The target is a GIY-YIG nuclease family protein from Actinomycetes, possibly a single domain of it: MRVKVLQEGPLFKFSDWPNDLVPDIAIGVYTVWHGDMLLYAGMSGRELRPEQLEIQPGQPRKPQGLWTRLRAHASGRRSGDQFNVYICDRLVIPTLTPEQQADLGRGHLSLDQLTRDYIRKHLGYRFLTCTSASKAREIESVVRAGGLRAGPPYLNPLRGPVLGLAVGLESDVVDVESPVMKPG

The starting binder is a nanobody of 121 residues: QVQLVESGGGLVQAGGSLRLSCAASGRTSSPLAMGWFRQAPGKEREFVAVVNIVLDTIDYAHSVKGRFTISRDNAKNTVYLQMNSLKPEDTAVYYCAVARLEPGGEIRYYWGQGTQVTVSS

Predicted complex (target, then binder):
């Protein structure tokens, strides 16, 4: 399986979801992009059995694996979707105005909707299919470790104290605590 | 890292216009917002205008709404502030700022050195 597809393959927009080119039942790996910036990498289909991958002509089949994962990301719903939580926490929430924050408290604005709007307007994805979950997991690990030319994903690099501590120690540049995104 | 270079400041008579530019260089691929702040002598730094890339919105401080226009060049990682109908109270050092997503999900803020705008009566 060519890992390069995850950076050099067709870029599909979330605004075009659903996407008939994504198999409805598949094990695979995907990458999520804002322009040239790799935001996230994941895999899906871990629980699919080999017989479920076989095409059964004339039988309707519920989507599983890649399709359902990418649908969930496209929806912007944070419940049960780590990608949507990360997008909301790291991009949406820090950019809210005080009026928008008040509107969230009043129920007039939804974090899930803001997250969906950002994803559909700015983000695209690439994917590949795998014949086994172990292969998908291997490819995902390579991508998360920085195996693509774009480097590791910004939102889900290697987890644990090593990456967190290193990033924190290297961020001595910030001079000013005033957030750019606070309207006056 | 990111370097911000402001230009376009100077001395102008009241009622005049200036156009500020801020060019970002270095790691420019992940801005969440770009904007302008200003600081007059003896006063706190205050918000002027912002392009919010995540929410796709533009906002202005009340004191400049209708007179100032922020815009962004799609290709050049450059933000502009068109300042019209300038008043002596607009006299300040104007700072460009960028908020960026960093690897690991941290948000970092970068500031330019500032450019002086002086509006004489």

The site on the target is built around a helical surface bearing Arg90, Leu91, Val92, Pro94 and Thr95, with Leu114, Tyr118, Lys121 and His122 also in helices. His34, Met37 and Leu39 lie on strands, and Tyr154 and Leu155 in a loop. Both chains are numbered sequentially, not by an antibody scheme. Every structure and binding outcome here is computed, and none is measured. Each design mutates the template, the best binder so far, and is compared with it.

The first design combines S30D in CDR1 with I53G and L55I in CDR2. Ser30 grazes the target's Met37, the backbone of Ile53 hydrogen-bonds to its His122, and Leu55 rests on its Leu96 and Leu114. The set is predicted to impair binding and is dropped. No reliable pose emerges, so a charge near Met37, a looser backbone and altered branching all remain possible causes.

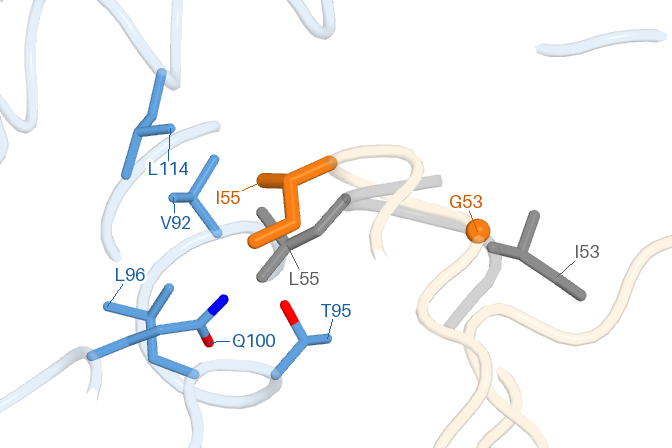
L55I and I53G near target Thr95, Leu96 and Leu114, with old side chains gray, new ones orange and target residues blue. These views use one predicted model apiece and draw its polar contacts as dashes; a bond that most other predictions lack is treated as absent in the text.

In CDR3, E102L, G104K and E106H come together. Glu102 and Glu106 only brush the target's Tyr154 and Arg90, respectively, while the Gly104 backbone hydrogen-bonds to both. The predicted effect is strongly negative, and the template stays. The complex cannot be modelled with confidence. Lysine may disrupt the close backbone approach, though the loss of acidic side chains could also matter.

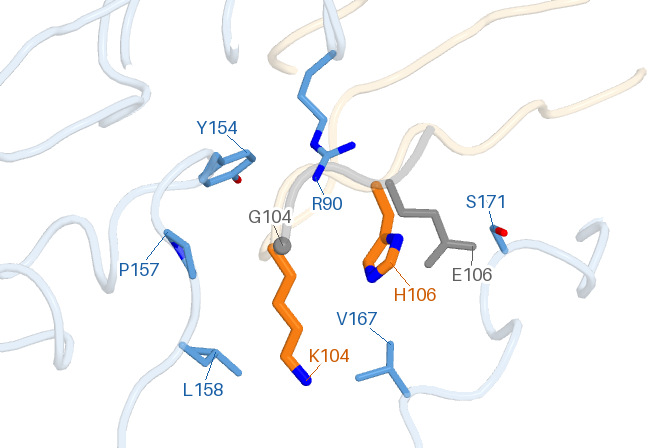
G104K and E106H near target Arg90 and Tyr154.

A99W, L101Y and P103I also alter CDR3, where Ala99 touches target Met181, Leu101 lies against Leu91 and Tyr154, and Pro103 meets Tyr154. This design is expected to be a much weaker binder and is set aside. Its placement is uncertain; the added bulk may crowd the loop, but no single mutation can be blamed.

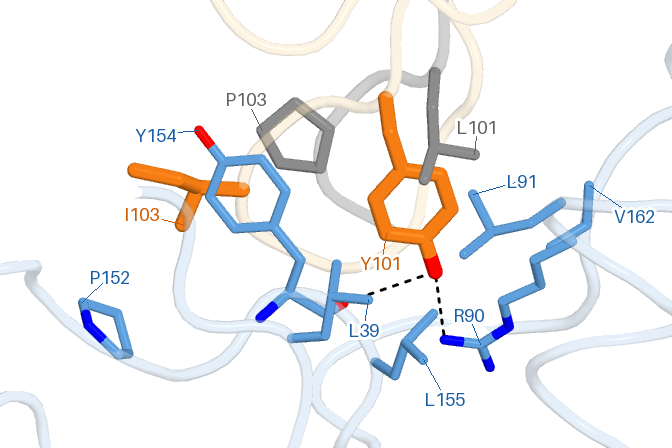
L101Y and P103I near target Leu91, Tyr154 and Leu155.

L32Y changes only the CDR1 leucine that sits against the target's Leu91. It is predicted to be strongly deleterious, so Leu32 stays. The model finds no convincing pose, which suggests that a long, rigid phenol fits poorly where two aliphatic side chains had met.

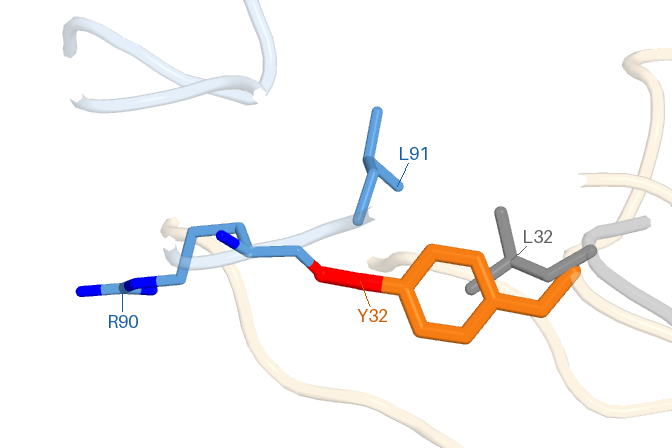
L32Y beside target Arg90 and Leu91.

G104M adds a side chain to the glycine whose backbone bonds to target Arg90 and Tyr154. The mutation is predicted to impair binding severely and is discarded. No dependable complex results. Glycine probably supplies a backbone conformation or a close approach that methionine cannot, and the same may apply to the earlier lysine.

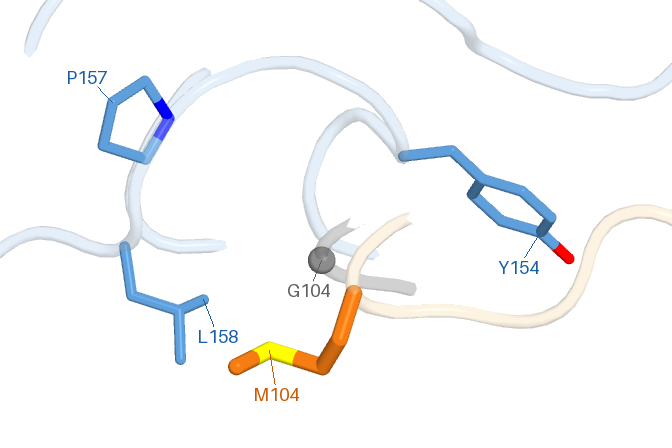
G104M near target Tyr154, Pro157 and Leu158.

S30L replaces the small polar residue at the edge of the target's Met37. The predicted effect is positive, and this design becomes the template. Leu30 settles against target His34 and Met37, probably burying nonpolar surface that serine leaves open. As the pose shifts, the binder's Asp56 gains a hydrogen bond to target His122, and its Ala99 leaves Met181.

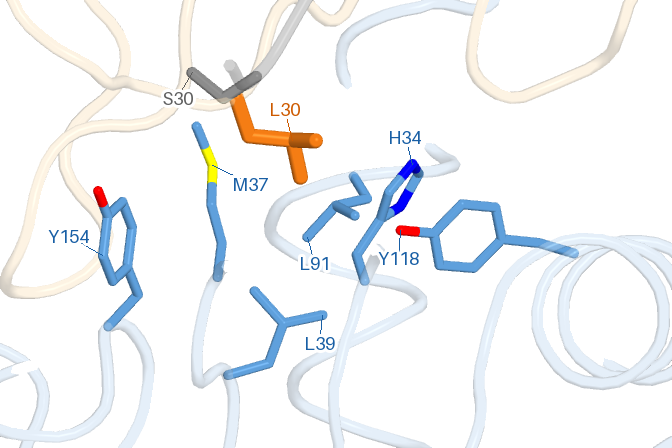
S30L near target His34, Met37 and Leu39.

The next design joins L32Y, V54M and P103Y. Leu32 touches target Leu91, Val54 nestles among Leu91, Val92, Thr95 and Tyr118, and Pro103 lies on Tyr154. A much weaker binder is expected, and the template is unchanged. Tyr32 moves to target Thr95, Met54 gives up Val92 and Thr95 but bonds through its backbone to His122, and Tyr103 adds Pro152. The shifted binder loses the hydrogen bond from Asn52 to target Thr95, along with packing by Leu30 on Met37 and Asp56 on Lys121. Given its earlier result, L32Y could account for much of this.

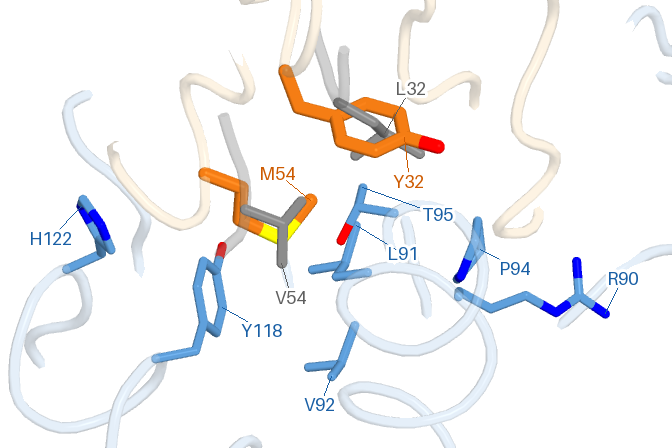
V54M and L32Y near target Leu91, Val92, Thr95 and Tyr118.

T28L alters a CDR1 threonine that lightly touches target Met37 and Tyr154. It is predicted to be highly deleterious and is not kept. There is no trustworthy pose, and the slight original contacts do not explain the result. Evidently the predicted benefit of leucine at position 30 does not extend along the loop.

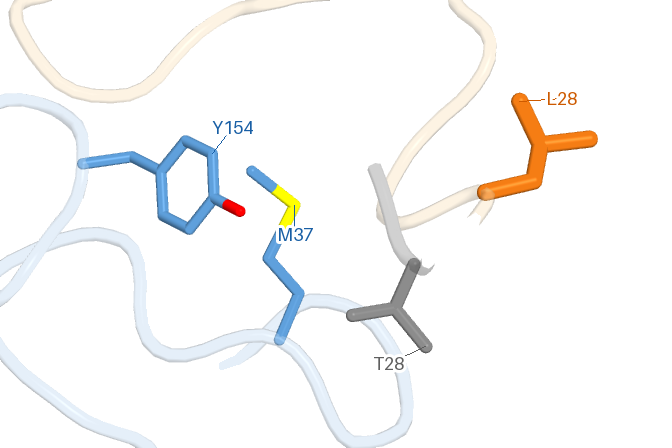
T28L near target Met37 and Tyr154.

V54F, E102W and G105E are tried together. Val54 occupies the target patch around Val92 and Tyr118, Glu102 skims Tyr154, and the Gly105 backbone bonds to Arg90 and Tyr154. The predicted effect is sharply negative, so the template stands. With no reliable complex, crowding at position 54 and disturbed backbone pairing at 105 are both plausible.

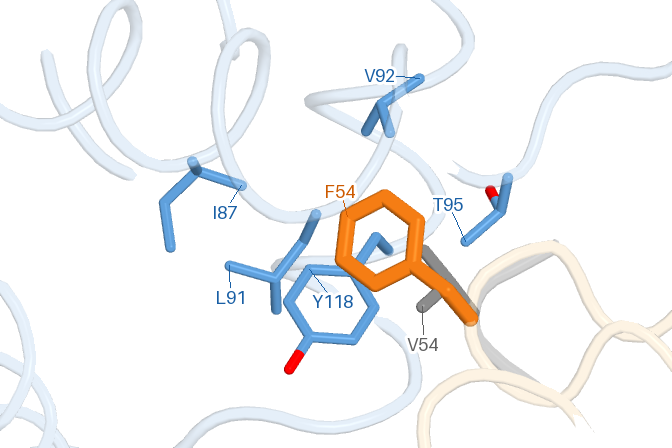
V54F, overlaid on the template's pose, near target Leu91, Val92 and Tyr118.

L32G removes the side chain that meets the target's Leu91. This is predicted to impair binding, and leucine is retained. Gly32 makes no lasting contact, and in the shifted pose Val54 loses target Thr95 and Gly104 loses a backbone bond to target Arg159. Since tyrosine also fares poorly, the position seems to need a nonpolar side chain of moderate size.

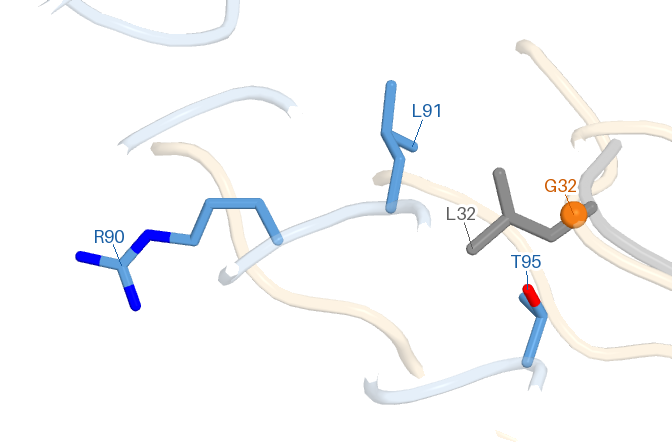
L32G near target Arg90, Leu91 and Thr95.

T28G, A99L and I107V span CDR1 and CDR3. Thr28 grazes target Met37 and Tyr154, Ala99 now has no stable partner, and Ile107 rests on target Pro94. The design is expected to be a stronger binder and becomes the template. The backbones of Gly28 and Ser29 hydrogen-bond to target Tyr154, Leu99 reaches Pro94, and Val107 contacts both Arg90 and Pro94, while the binder's Tyr109 leaves Pro179. A closer CDR1 and better coverage of the proline ring may both contribute, but the credit cannot be divided.

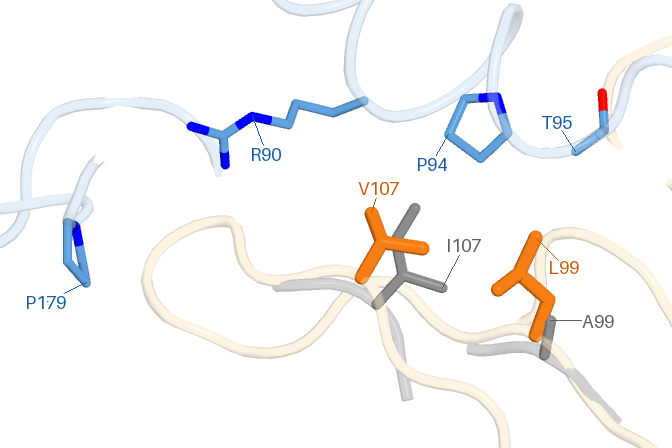
I107V and A99L near target Arg90 and Pro94.

S29F, I53L and R100V change one residue in each CDR. The Ser29 backbone bonds to target Tyr154, Ile53 now just brushes His122, and Arg100 has no steady partner. The set is predicted to improve binding and is carried forward. Yet Phe29 only skims target Met37 and Tyr154, without the hydrogen bond, Leu53 and Val100 add nothing, and Leu101 loses target Leu91. The contacts do not explain the gain, which might come from loop conformation.

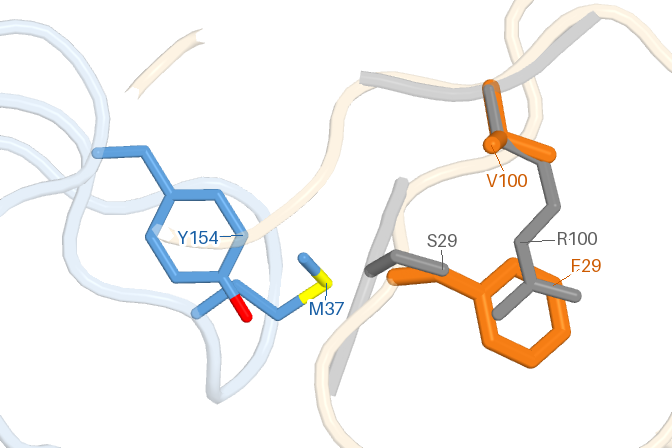
S29F and R100V near target Met37 and Tyr154, with the earlier binder overlaid on the new pose.

L32F, L101F and G104M follow. Leu32 meets target Leu91, Leu101 covers Tyr154 and Leu155, and Gly104 by now only grazes Tyr154. The combination is predicted to be strongly deleterious and is dropped. Phe32 moves to target Pro94 and Thr95, Phe101 to Leu91 and Pro94, and Met104 hardly reaches Arg90. Leu30 gains contacts, but Gly28 and Pro103 lose target Tyr154, and Leu99 loses Pro94. The larger side chains appear to push the loops out of register.

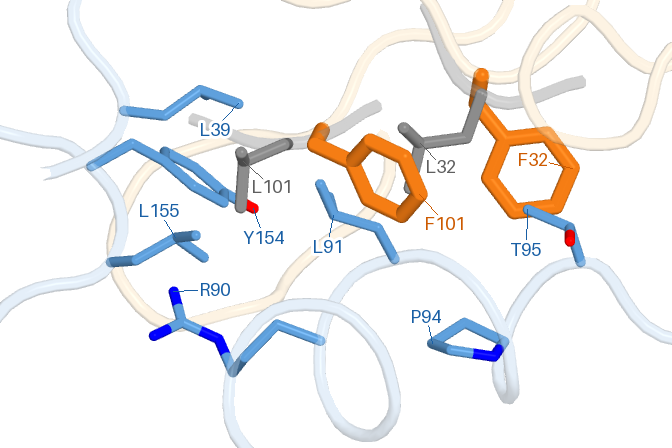
L101F and L32F near target Leu91, Pro94, Thr95 and Tyr154.

V54Y, D56Y and P103M come next. Val54 fills its patch by target Tyr118, Asp56 forms a salt bridge with Lys121 and a hydrogen bond with His122, and Pro103 touches Tyr154. They are predicted to impair binding greatly and are not adopted. The nanobody docks differently, with Tyr54 on target Tyr154 and neither Tyr56 nor Met103 engaged. Losing both the compact valine and the charge pair probably unseats CDR2.

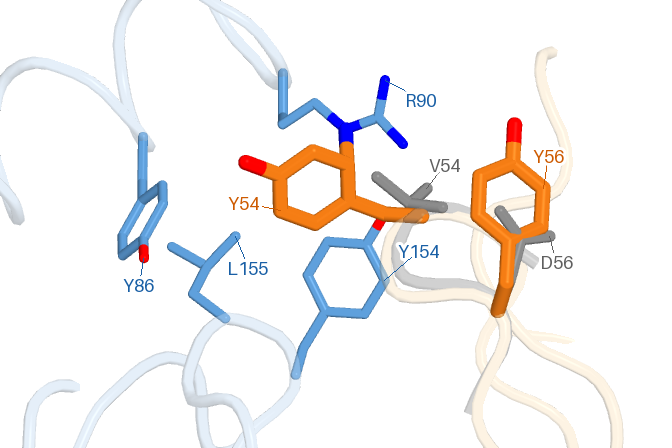
V54Y and D56Y with target Tyr86, Arg90 and Tyr154, the earlier binder overlaid on the new pose.

D59P, E102Q and P103E affect Asp59, which brushes target Thr97, and Glu102 and Pro103, which respectively graze and lie against Tyr154. The design is predicted to be neutral, so the template remains. Pro59 rests on target Thr97, Gln102 and Glu103 keep their predecessors' contacts, and Asn52 loses its packing on target Thr95. These positions may be exposed enough to tolerate the substitutions.

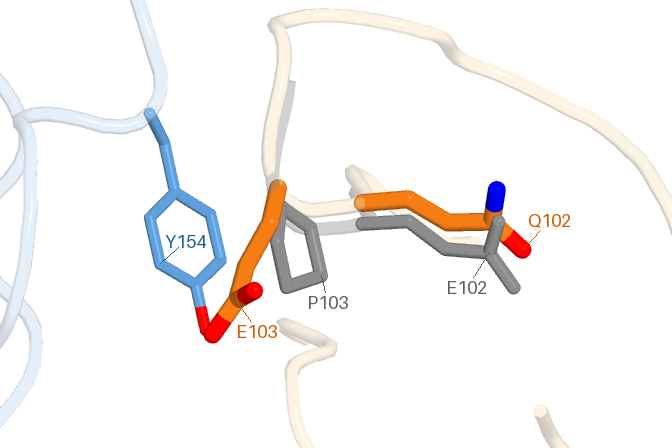
P103E and E102Q beside target Tyr154.

L30I, P103R and E106R replace the leucine on target His34 and Met37, the proline on Tyr154 and the glutamate at the fringe of Arg90. Predicted binding is about the same, and the template is kept. Ile30 extends to target Leu39 and Tyr154, Arg103 retains Tyr154 and hydrogen-bonds to the backbone of Ala150 and Pro152, and Arg106 stays peripheral. Phe29 takes over the backbone bond to target Tyr154 from Gly28. A longer list of contacts need not mean stronger predicted binding.

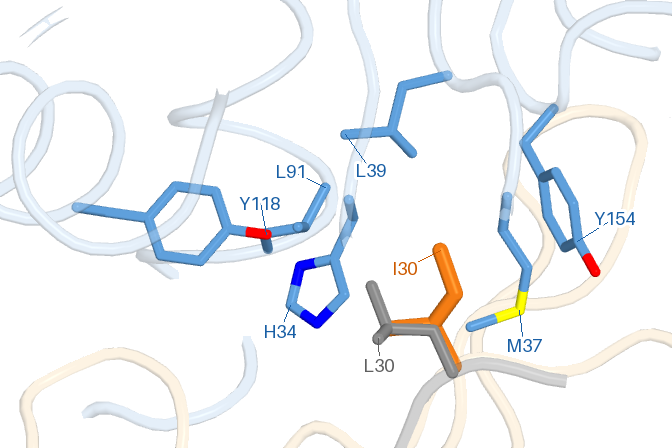
L30I near target His34, Met37, Leu39 and Tyr154.

The best design carries T28G, S29F, S30L, I53L, A99L, R100V and I107V. Its interface is modelled with confidence, and it is expected to bind far better than the starting nanobody: QVQLVESGGGLVQAGGSLRLSCAASGRGFLPLAMGWFRQAPGKEREFVAVVNLVLDTIDYAHSVKGRFTISRDNAKNTVYLQMNSLKPEDTAVYYCAVLVLEPGGEVRYYWGQGTQVTVSS

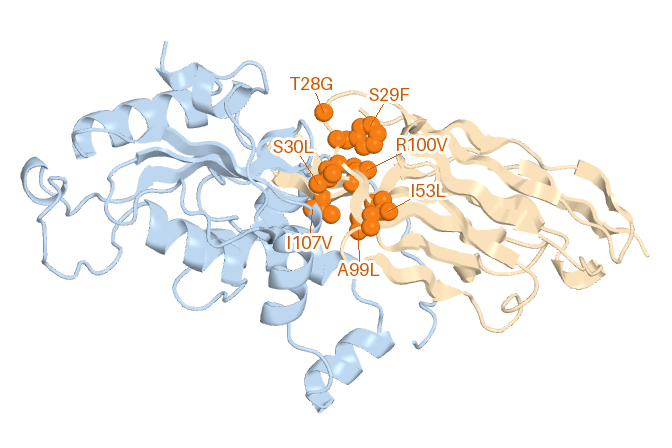
The final complex, with the target pale blue, the binder pale orange and side chains that differ from the start as orange spheres.

The predictions favor compact aliphatic side chains on this target's nonpolar patches: Leu30, or perhaps isoleucine, on target His34 and Met37; Leu32 on Leu91; Val54 among Leu91, Val92, Thr95 and Tyr118; Leu55 on Leu114; Leu99 and Val107 on Pro94; and Leu101 on Tyr154 and Leu155. The support is most direct at binder positions 30 and 32, which were changed alone.

The favored polar contacts come from the binder's Asn52 to target Thr95, from Asp56 to Lys121 and His122, and from the backbones of Gly28 and Gly105 to Tyr154, with Gly105 also bonding to Arg90. Binder position 103 can accept either charge. The predictions argue against leucine at 28, tyrosine or glycine at 32, and replacing Gly104. Less directly, since these came only in combinations, they disfavor aromatic rings at 54, 56, 99 and 101, and glutamate at 105.